# Fitting a nanobody to the helical face of CzcR

The site on CzcR, an HTH-type transcriptional regulator from the Bacillus cereus group, mixes charged side chains with nonpolar ones across a mostly helical surface. A binder has to cover the greasy patches without stripping water from nearby charges and leaving them unpaired.

Target sequence: MNVFDFKVFTYVARLNSISLAAKELHMTQPAITHIINKLEKRYAITLFDRSRQGTILTENGKEFLVGVNRLLMEYEKLEETAFQLKNKSLYKIVLYKLN

Starting nanobody: QVQLVESGGGLVQPGGSLRLSCAASGFDLSFYGMNWYRQVPGQGLEWVTSIKVYGSTIYADSVKGRFTVSRDNPKSTVSLQMNSLKPEDTGVYYCMARYDFNRAILHWGQGTQVTVSS

Predicted structure:
């Protein structure tokens, strides 16, 4: 289980669609379905109802999403810390023309 | 069509406040890290602050404690509250969207002028 699996979960949750999540993530639908099934099996919960209306969070899925968003926020902070340690500074940026 | 449009700039006295807005269209803001940069006269671009996809915020030391970045994903906007403004904060402020998964730049805004002067 890795952090990317949790990101995939949030994309499906927000888009209510595996196909739209696949498009946004540049992944295949089977790959996303596999990750969702792996998460549901690991935690022994049903995160999504799959119906004609799309792939919609269950009530348990909504509660799980709150925890996942918190986890991913802390992961963002860790990634930024690592970037700053590697580069010592964030103030040197290549100038881009804006039109 | 992807667009970012900044607004809310203007002339303000030192110690004053301004609130900048960045309106996004043509893409779903909620999937992108959003950033504020400023162009100071006679210098290159300076990073000001970032707000990440899942809500963490980071500030340049020069603005920490004075500036607050926020995002309103349903309204497709990012805001920058600027308090205790100094003449050194004068410049053209740009917002920029970055892809979450590879840090590549999606788009820059056109900029809004902030002038802090007596």
């Amino acid at each position: 289980m890795n952090v990317f699996d949790f990101k995939v979960f949030t994309y499906v949750a927000r888009l209510n669609s595996i196909s739209l999540a696949a498009k946004e993530l540049h992944m295949t639908q089977p790959a996303i379905t596999h990750i969702i099934n792996k998460l549901e099996k690991r935690y022994a919960i049903t995160l999504f109802d799959r119906s004609r209306q799309g792939t919609i969070l269950t009530e348990n899925g909504k509660e799980f999403l709150v925890g996942v968003n918190r986890l991913l926020m802390e992961y963002e902070k860790l990634e930024e810390t690592a970037f700053q340690l590697k580069n010592k500074s964030l103030y040197k940026i290549v100038l881009y023309k804006l039109n | 069509q992807v667009q970012l449009v900044e607004s809310g700039g203007g002339l303000v006295q030192p110690g004053g406040s301004l609130r900048l807005s960045c309106a996004a269209s043509g893409f779903d803001l909620s999937f992108y890290g959003m950033n504020w940069y400023r162009q100071v006269p006679g210098q290159g671009l300076e990073w000001v602050t970032s707000i990440k996809v899942y809500g963490s915020t980071i500030y340049a030391d020069s603005v920490k404690g004075r500036f607050t970045v926020s995002r309103d994903n349903p309204k497709s906007t990012v805001s920058l509250q600027m308090n205790s403004l100094k003449p050194e904060d004068t410049g053209v402020y740009y917002c920029m969207a970055r892809y979450d998964f590879n840090r590549a730049i999606l788009h820059w805004g056109q900029g809004t002028q902030v002038t802090v002067s007596s």

All structures and effects on binding here come from computational prediction, not measurement. Numbering is sequential along each chain and follows no antibody scheme. Each variant is made from the incumbent, the best design so far, and compared with it.

## The three binding loops

F31N, Y32D and V53E together score far below the starting design. Binder F31 originally rests against target Y11, R14 and L15, while Y32 hydrogen-bonds to target E24 and the V53 backbone to target E76. No reliable pose emerges, plausibly because aromatic packing is lost and new acids land beside target glutamates.

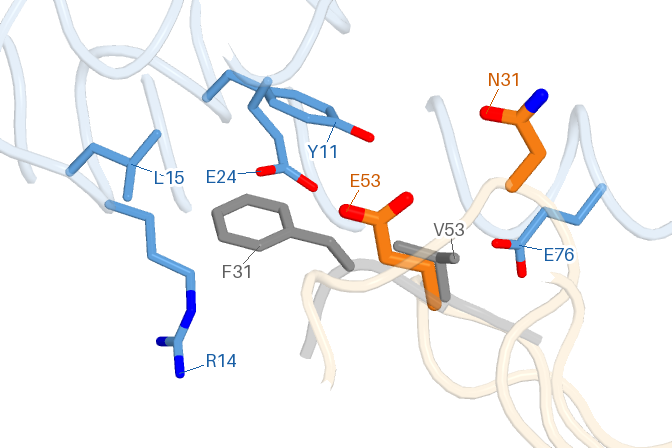
F31N and V53E overlaid on the incumbent's pose near target Y11, R14 and E76, with old side chains gray, new ones orange and target residues blue. Each close-up shows one of several predicted models, with close polar atoms joined by dashes; the text goes by what most predictions agree on, which may be fewer bonds.

G55A, S56R and I105F also score far below the incumbent. Binder G55 and S56 both hydrogen-bond to target E76, whereas I105 has no steady partner. Larger side chains may crowd this CDR2 turn, though the variant's placement is too uncertain to tell.

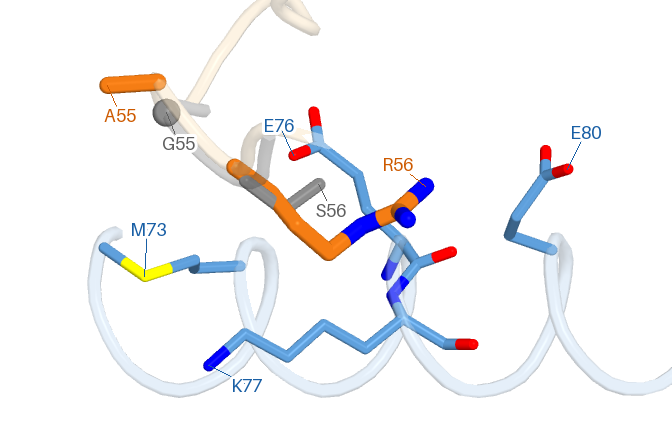
G55A and S56R overlaid on the incumbent's pose near target E76 and K77.

Y54W with D100E scores far below the incumbent. Binder Y54 sits among target K7, T10, L72, M73 and E76 and hydrogen-bonds to T10, while D100 forms a salt bridge with target K7. Both replacements are chemically similar but larger. The model finds no dependable pose, and their effects cannot be separated.

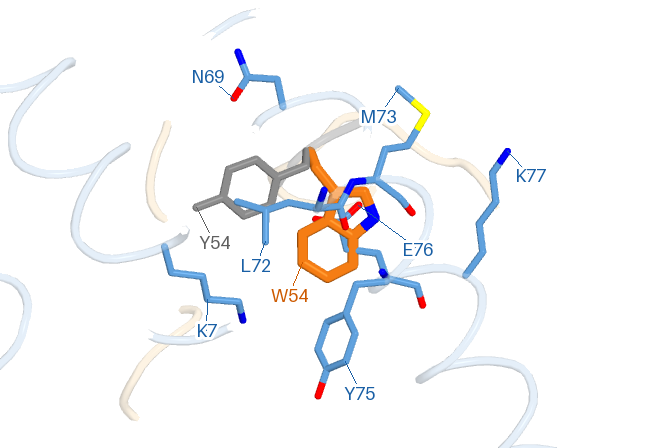
Y54W overlaid on the incumbent's pose among target K7, L72, M73 and E76.

The pair F31M and I58K scores far below the incumbent. Binder I58 lies against target E80, so lysine looks compatible there, while methionine gives up the flat ring beside target Y11. That makes F31M the likelier cause, although no trustworthy pose supports the inference.

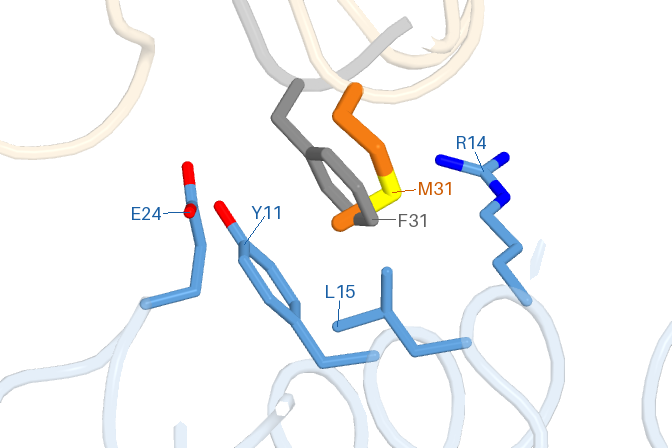
F31M beside target Y11, R14, L15 and E24.

Y54G alone scores far below the incumbent. Glycine removes both the ring that meets target L72 and M73 and the tyrosine hydroxyl, and the complex becomes poorly defined. This CDR2 side chain appears to be an anchor.

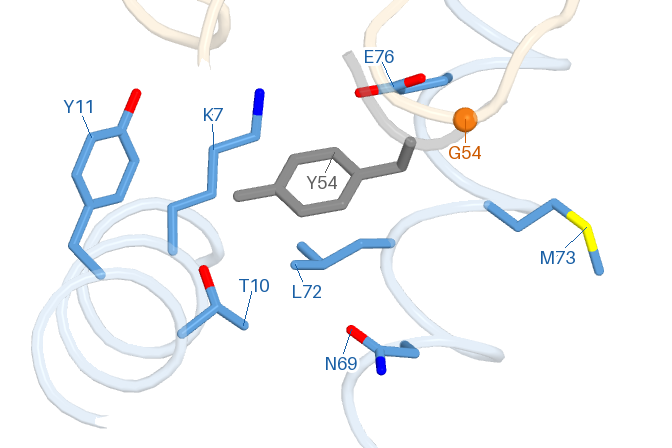
Y54G among target T10, L72, M73 and E76.

R103I, in CDR3, scores below the incumbent. The arginine leans on target F83, whereas isoleucine finds no lasting contact. A hydrophobic residue could suit phenylalanine, but this shorter, branched one probably lacks the reach.

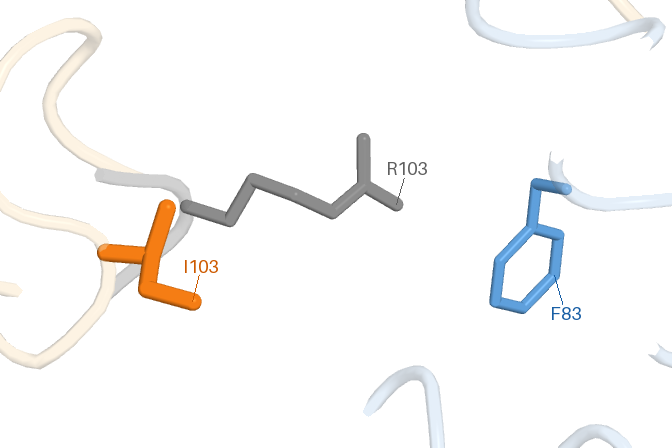
R103I near target F83.

## CDR2 and the surrounding loops

Combining F31L, Y54W and S56V gives a variant that scores far below the incumbent. It removes the ring against target Y11, enlarges the one against target L72 and M73, and drops a hydroxyl beside target E76. With no credible pose, the loss cannot be assigned to any one mutation.

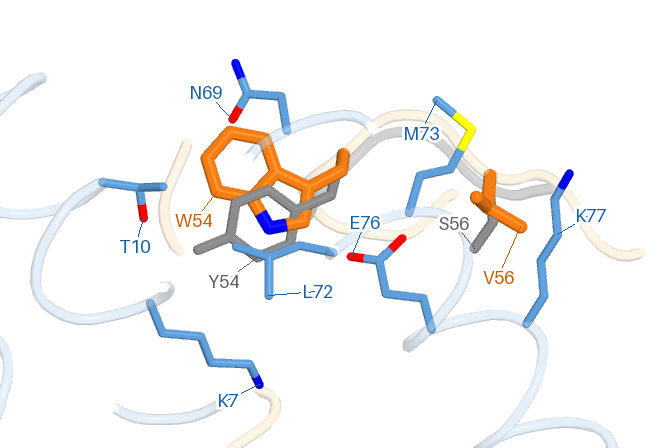
Y54W and S56V overlaid on the incumbent's pose near target M73, E76 and K77.

Y54R scores far below the incumbent. Arginine could in principle pair with target E76, but no settled pose appears. A flexible cation is probably a poor substitute for a ring on target L72 and M73, especially with target K7 nearby.

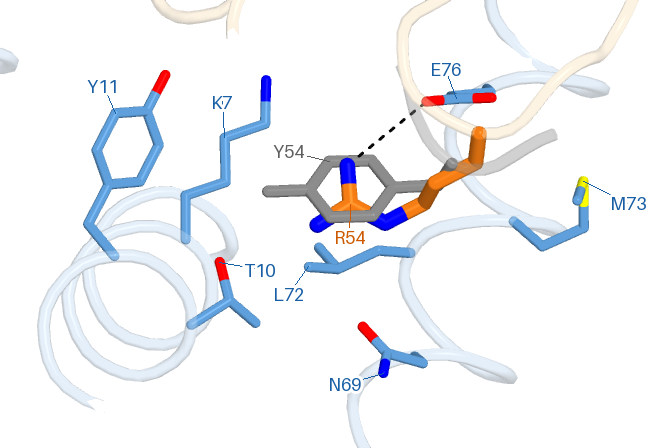
Y54R among target K7, L72, M73 and E76.

With Y54F, F101M and R103P, the design scores far below the incumbent. Phenylalanine keeps the ring but has no hydroxyl to offer target T10. In CDR3, the residues that touch target H26 and F83 are replaced as well. The pose is unresolved, so the hydroxyl's own contribution stays unknown.

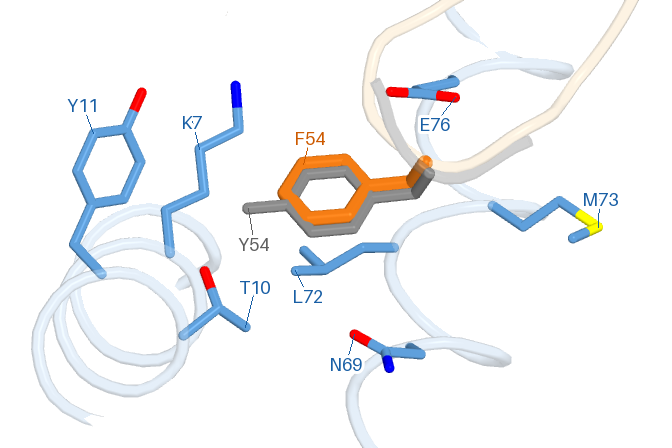
Y54F near target T10, N69, L72 and M73.

Y32N, Y54N and R103F jointly score far below the incumbent. The asparagines can still hydrogen-bond, but they may be too short to replace the tyrosines at target E24 and around target L72. Any stacking of binder F103 on target F83 cannot be judged, since the binder is not placed reliably.

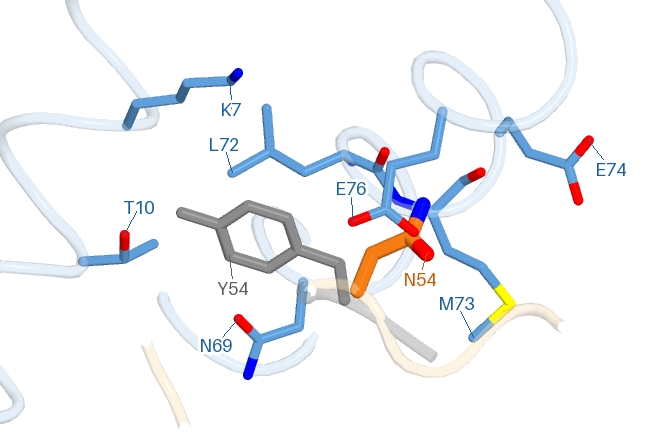
Y54N overlaid on the incumbent's pose near target T10, L72 and E76.

The variant carrying Y54W, I58R and F101M scores below the incumbent. In a shifted pose, binder W54 keeps target L72, M73 and E76 and reaches N69, but leaves K7 and T10. Binder R58 forms a salt bridge with target E80 and touches F83, while M101 trades target H26 for F4, K7, Y11 and L25. Elsewhere, binder K52 loses its bridge to target E80, and S56 its contact with target K77. The net loss could conceal a useful mutation.

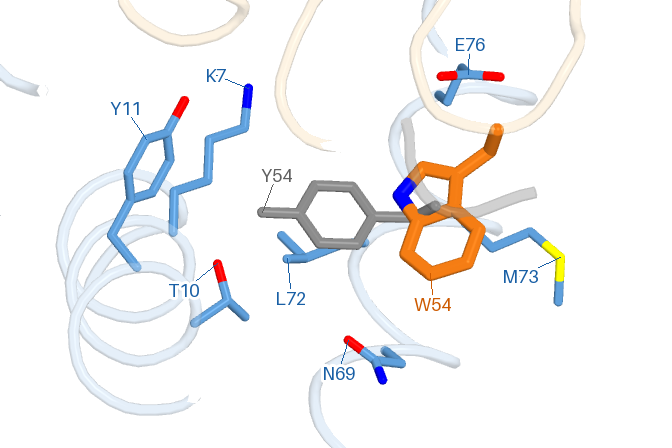
Y54W among target N69, L72, M73 and E76.

## The charged contacts

K52A scores far below the incumbent. Binder K52 lies along target E76 and pairs with target E80. Alanine has neither the length nor the charge for this, which may explain why no convincing pose remains.

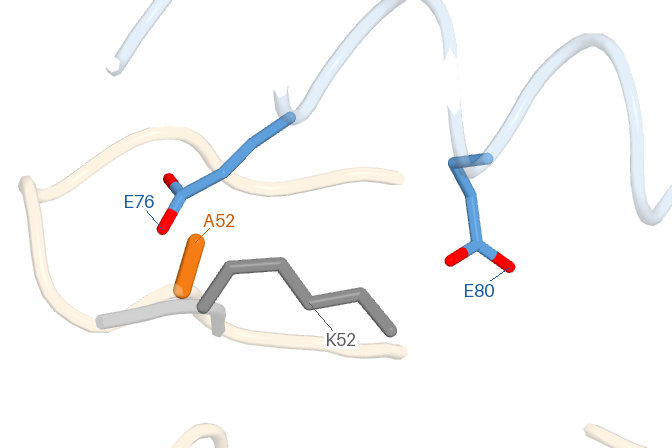
K52A beside target E76 and E80.

On its own, D100W scores far below the incumbent. It replaces CDR3's salt-bridge partner for target K7 with a bulky neutral ring, and the docking becomes uncertain. Lost charge pairing, crowding or both could be responsible.

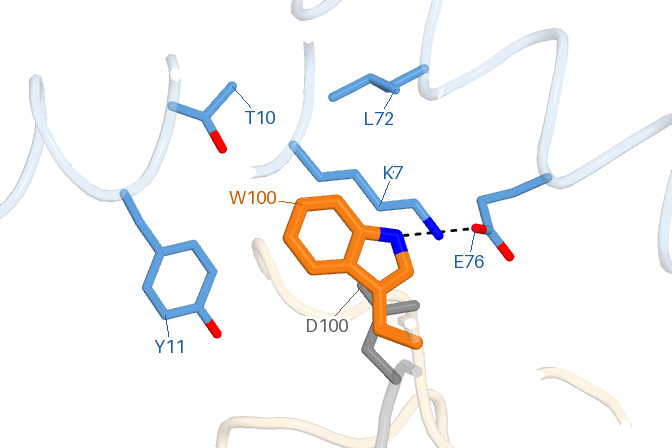
D100W near target K7, T10 and Y11.

S56E scores below the incumbent. The binder's backbone bond to target E76 survives, and the glutamate lies against target E76 and K77, but the serine's side-chain hydrogen bond is gone. Placing an acid beside target E76 may also be costly.

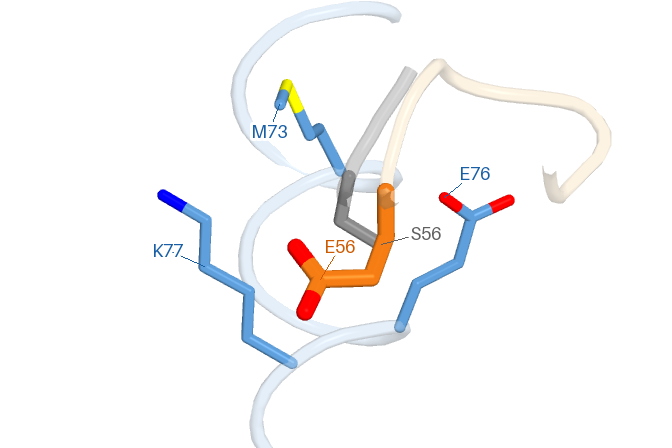
S56E beside target M73, E76 and K77.

Together, I58R, F101M and A104S score above the incumbent, and all three are carried forward. Binder R58 keeps the packing against target E80 and adds a salt bridge. M101 leaves target H26 for Y11 and L25, a nonpolar surface that suits a flexible thioether. Binder S104, like the alanine, has no steady contact, and binder Y99 now touches target E24. No mutation is isolated, but the earlier loss with I58R and F101M now points toward the accompanying Y54W.

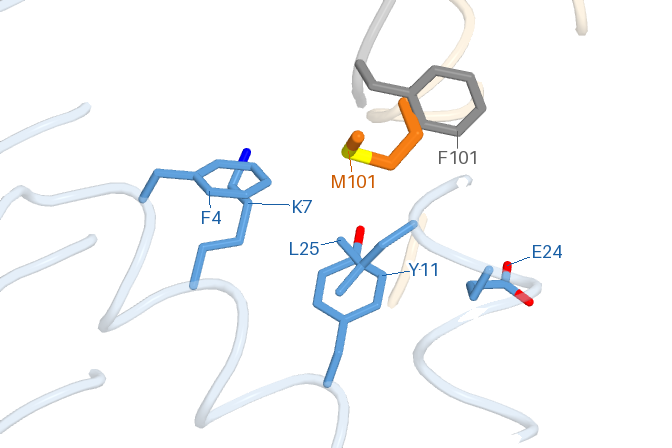
F101M near target F4, Y11 and L25, with the old binder overlaid on the new pose.

## The CDR2 turn and the flanking loops

S56V plus Y99G scores above the incumbent and takes its place. Binder V56 keeps the backbone bond to target E76 and, in place of the serine's side-chain bond, packs along target E76, K77 and E80, probably on their aliphatic stems. Binder G99 gives up the tyrosine's hydrogen bonds and packing with target E24.

The pose shifts: binder Y32 bonds to target E24, Y54 exchanges target T10 for N69, and R58 loses its packing on target E80. Either valine's fit or a freer CDR3 could explain the gain. S56V was also part of a losing combination, which shows how little such a loss says about each member.

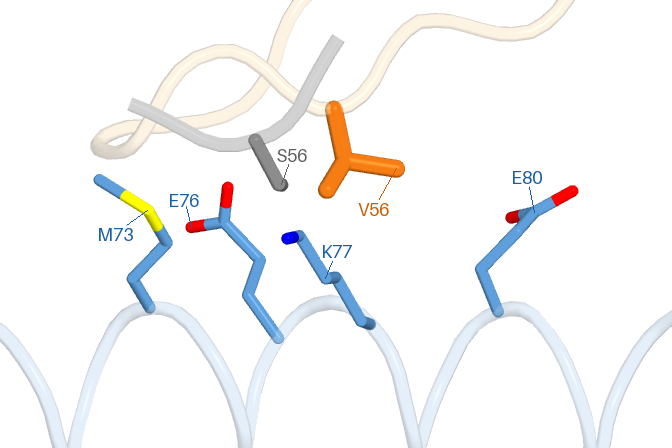
S56V against target E76, K77 and E80.

N35S, V53Y and N102Q score far below this incumbent. Binder N35 has no steady target contact, the V53 backbone bonds to target E76, and N102 bonds to target H26. A tyrosine might distort the turn around target E76, but there is no firm pose to distinguish this from the other changes.

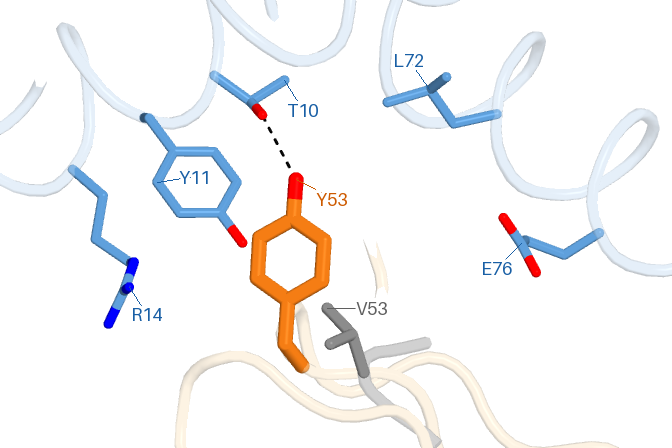
V53Y near target T10, Y11, R14 and E76.

R103P scores above the incumbent and is kept. By now binder R103 has no steady contact, and proline makes none either, so direct contacts do not explain the gain. Neighboring N102 switches its hydrogen bond from target H26 to the backbone of target E24. Proline may favor a useful loop shape through a backbone restraint that isoleucine, tried while R103 still touched target F83, does not supply.

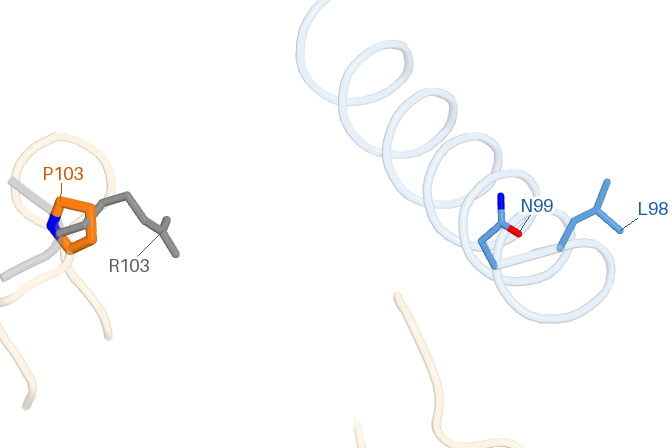
R103P with target L98 and N99.

A variant with S30R, F31L and Y54Q scores far below the incumbent. Binder S30 hydrogen-bonds to target R14; arginine makes a backbone bond there but brings like charges together, and binder D28 loses its packing on that residue. L31 gains a backbone bond to target Y11 but no longer touches target R14. Q54 retains target L72, M73 and E76 but loses N69. Repulsion and the loss of both rings may all contribute.

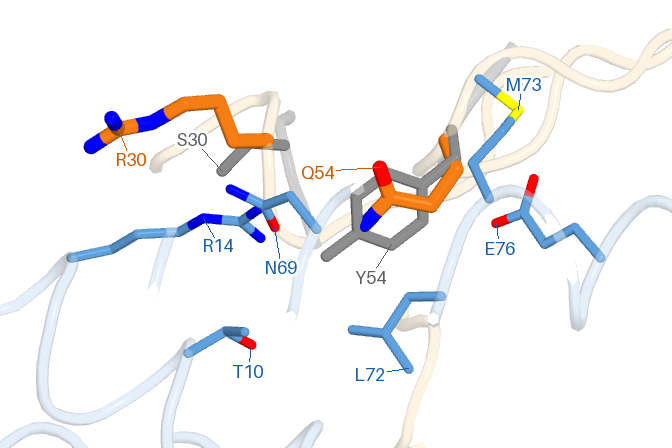
Y54Q and S30R with target R14, N69, L72 and E76.

## The whole interface

The best design carries S56V, I58R, Y99G, F101M, R103P and A104S. It scores far above the start, and its interface is predicted with confidence.

Final sequence: QVQLVESGGGLVQPGGSLRLSCAASGFDLSFYGMNWYRQVPGQGLEWVTSIKVYGVTRYADSVKGRFTVSRDNPKSTVSLQMNSLKPEDTGVYYCMARGDMNPSILHWGQGTQVTVSS

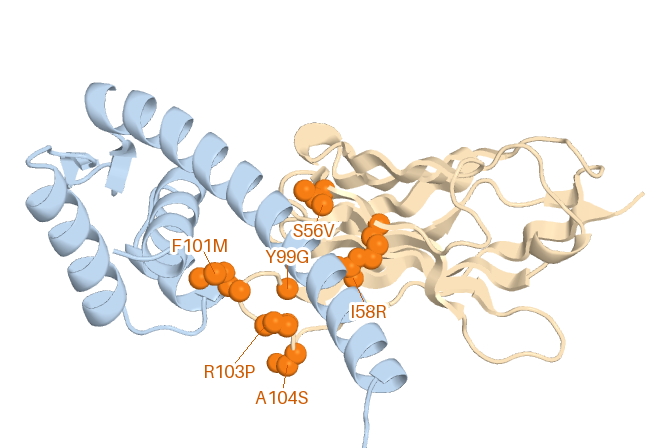
The final complex, with the target pale blue, the binder pale orange and side chains that differ from the start as orange spheres.

The predictions favor a CDR2 turn whose backbone, from binder positions 53 to 56, hydrogen-bonds to target E76. Tyrosine is preferred at 54, where it covers target L72 and M73 and bonds to N69; every variant replacing it scores lower, though only glycine and arginine are tested alone. Along the same target helix, the favored binder residues are lysine at 52, valine at 56 and arginine at 58 opposite target E80, the last two supported only in combinations.

In CDR1, the favored design keeps F31 against target Y11 and L15, with acidic D28 and small, polar S30 facing target R14. In CDR3, it has aspartate at 100 for target K7, methionine at 101 for target F4, Y11 and L25, and proline at 103, probably for loop shape.

The predictions disfavor trimming binder K52 to alanine, removing the ring at 54, placing an acid at 56 or putting a bulky neutral residue at 100. Less directly, they also argue against replacing F31 and against like charges opposite target R14, E24 or E76.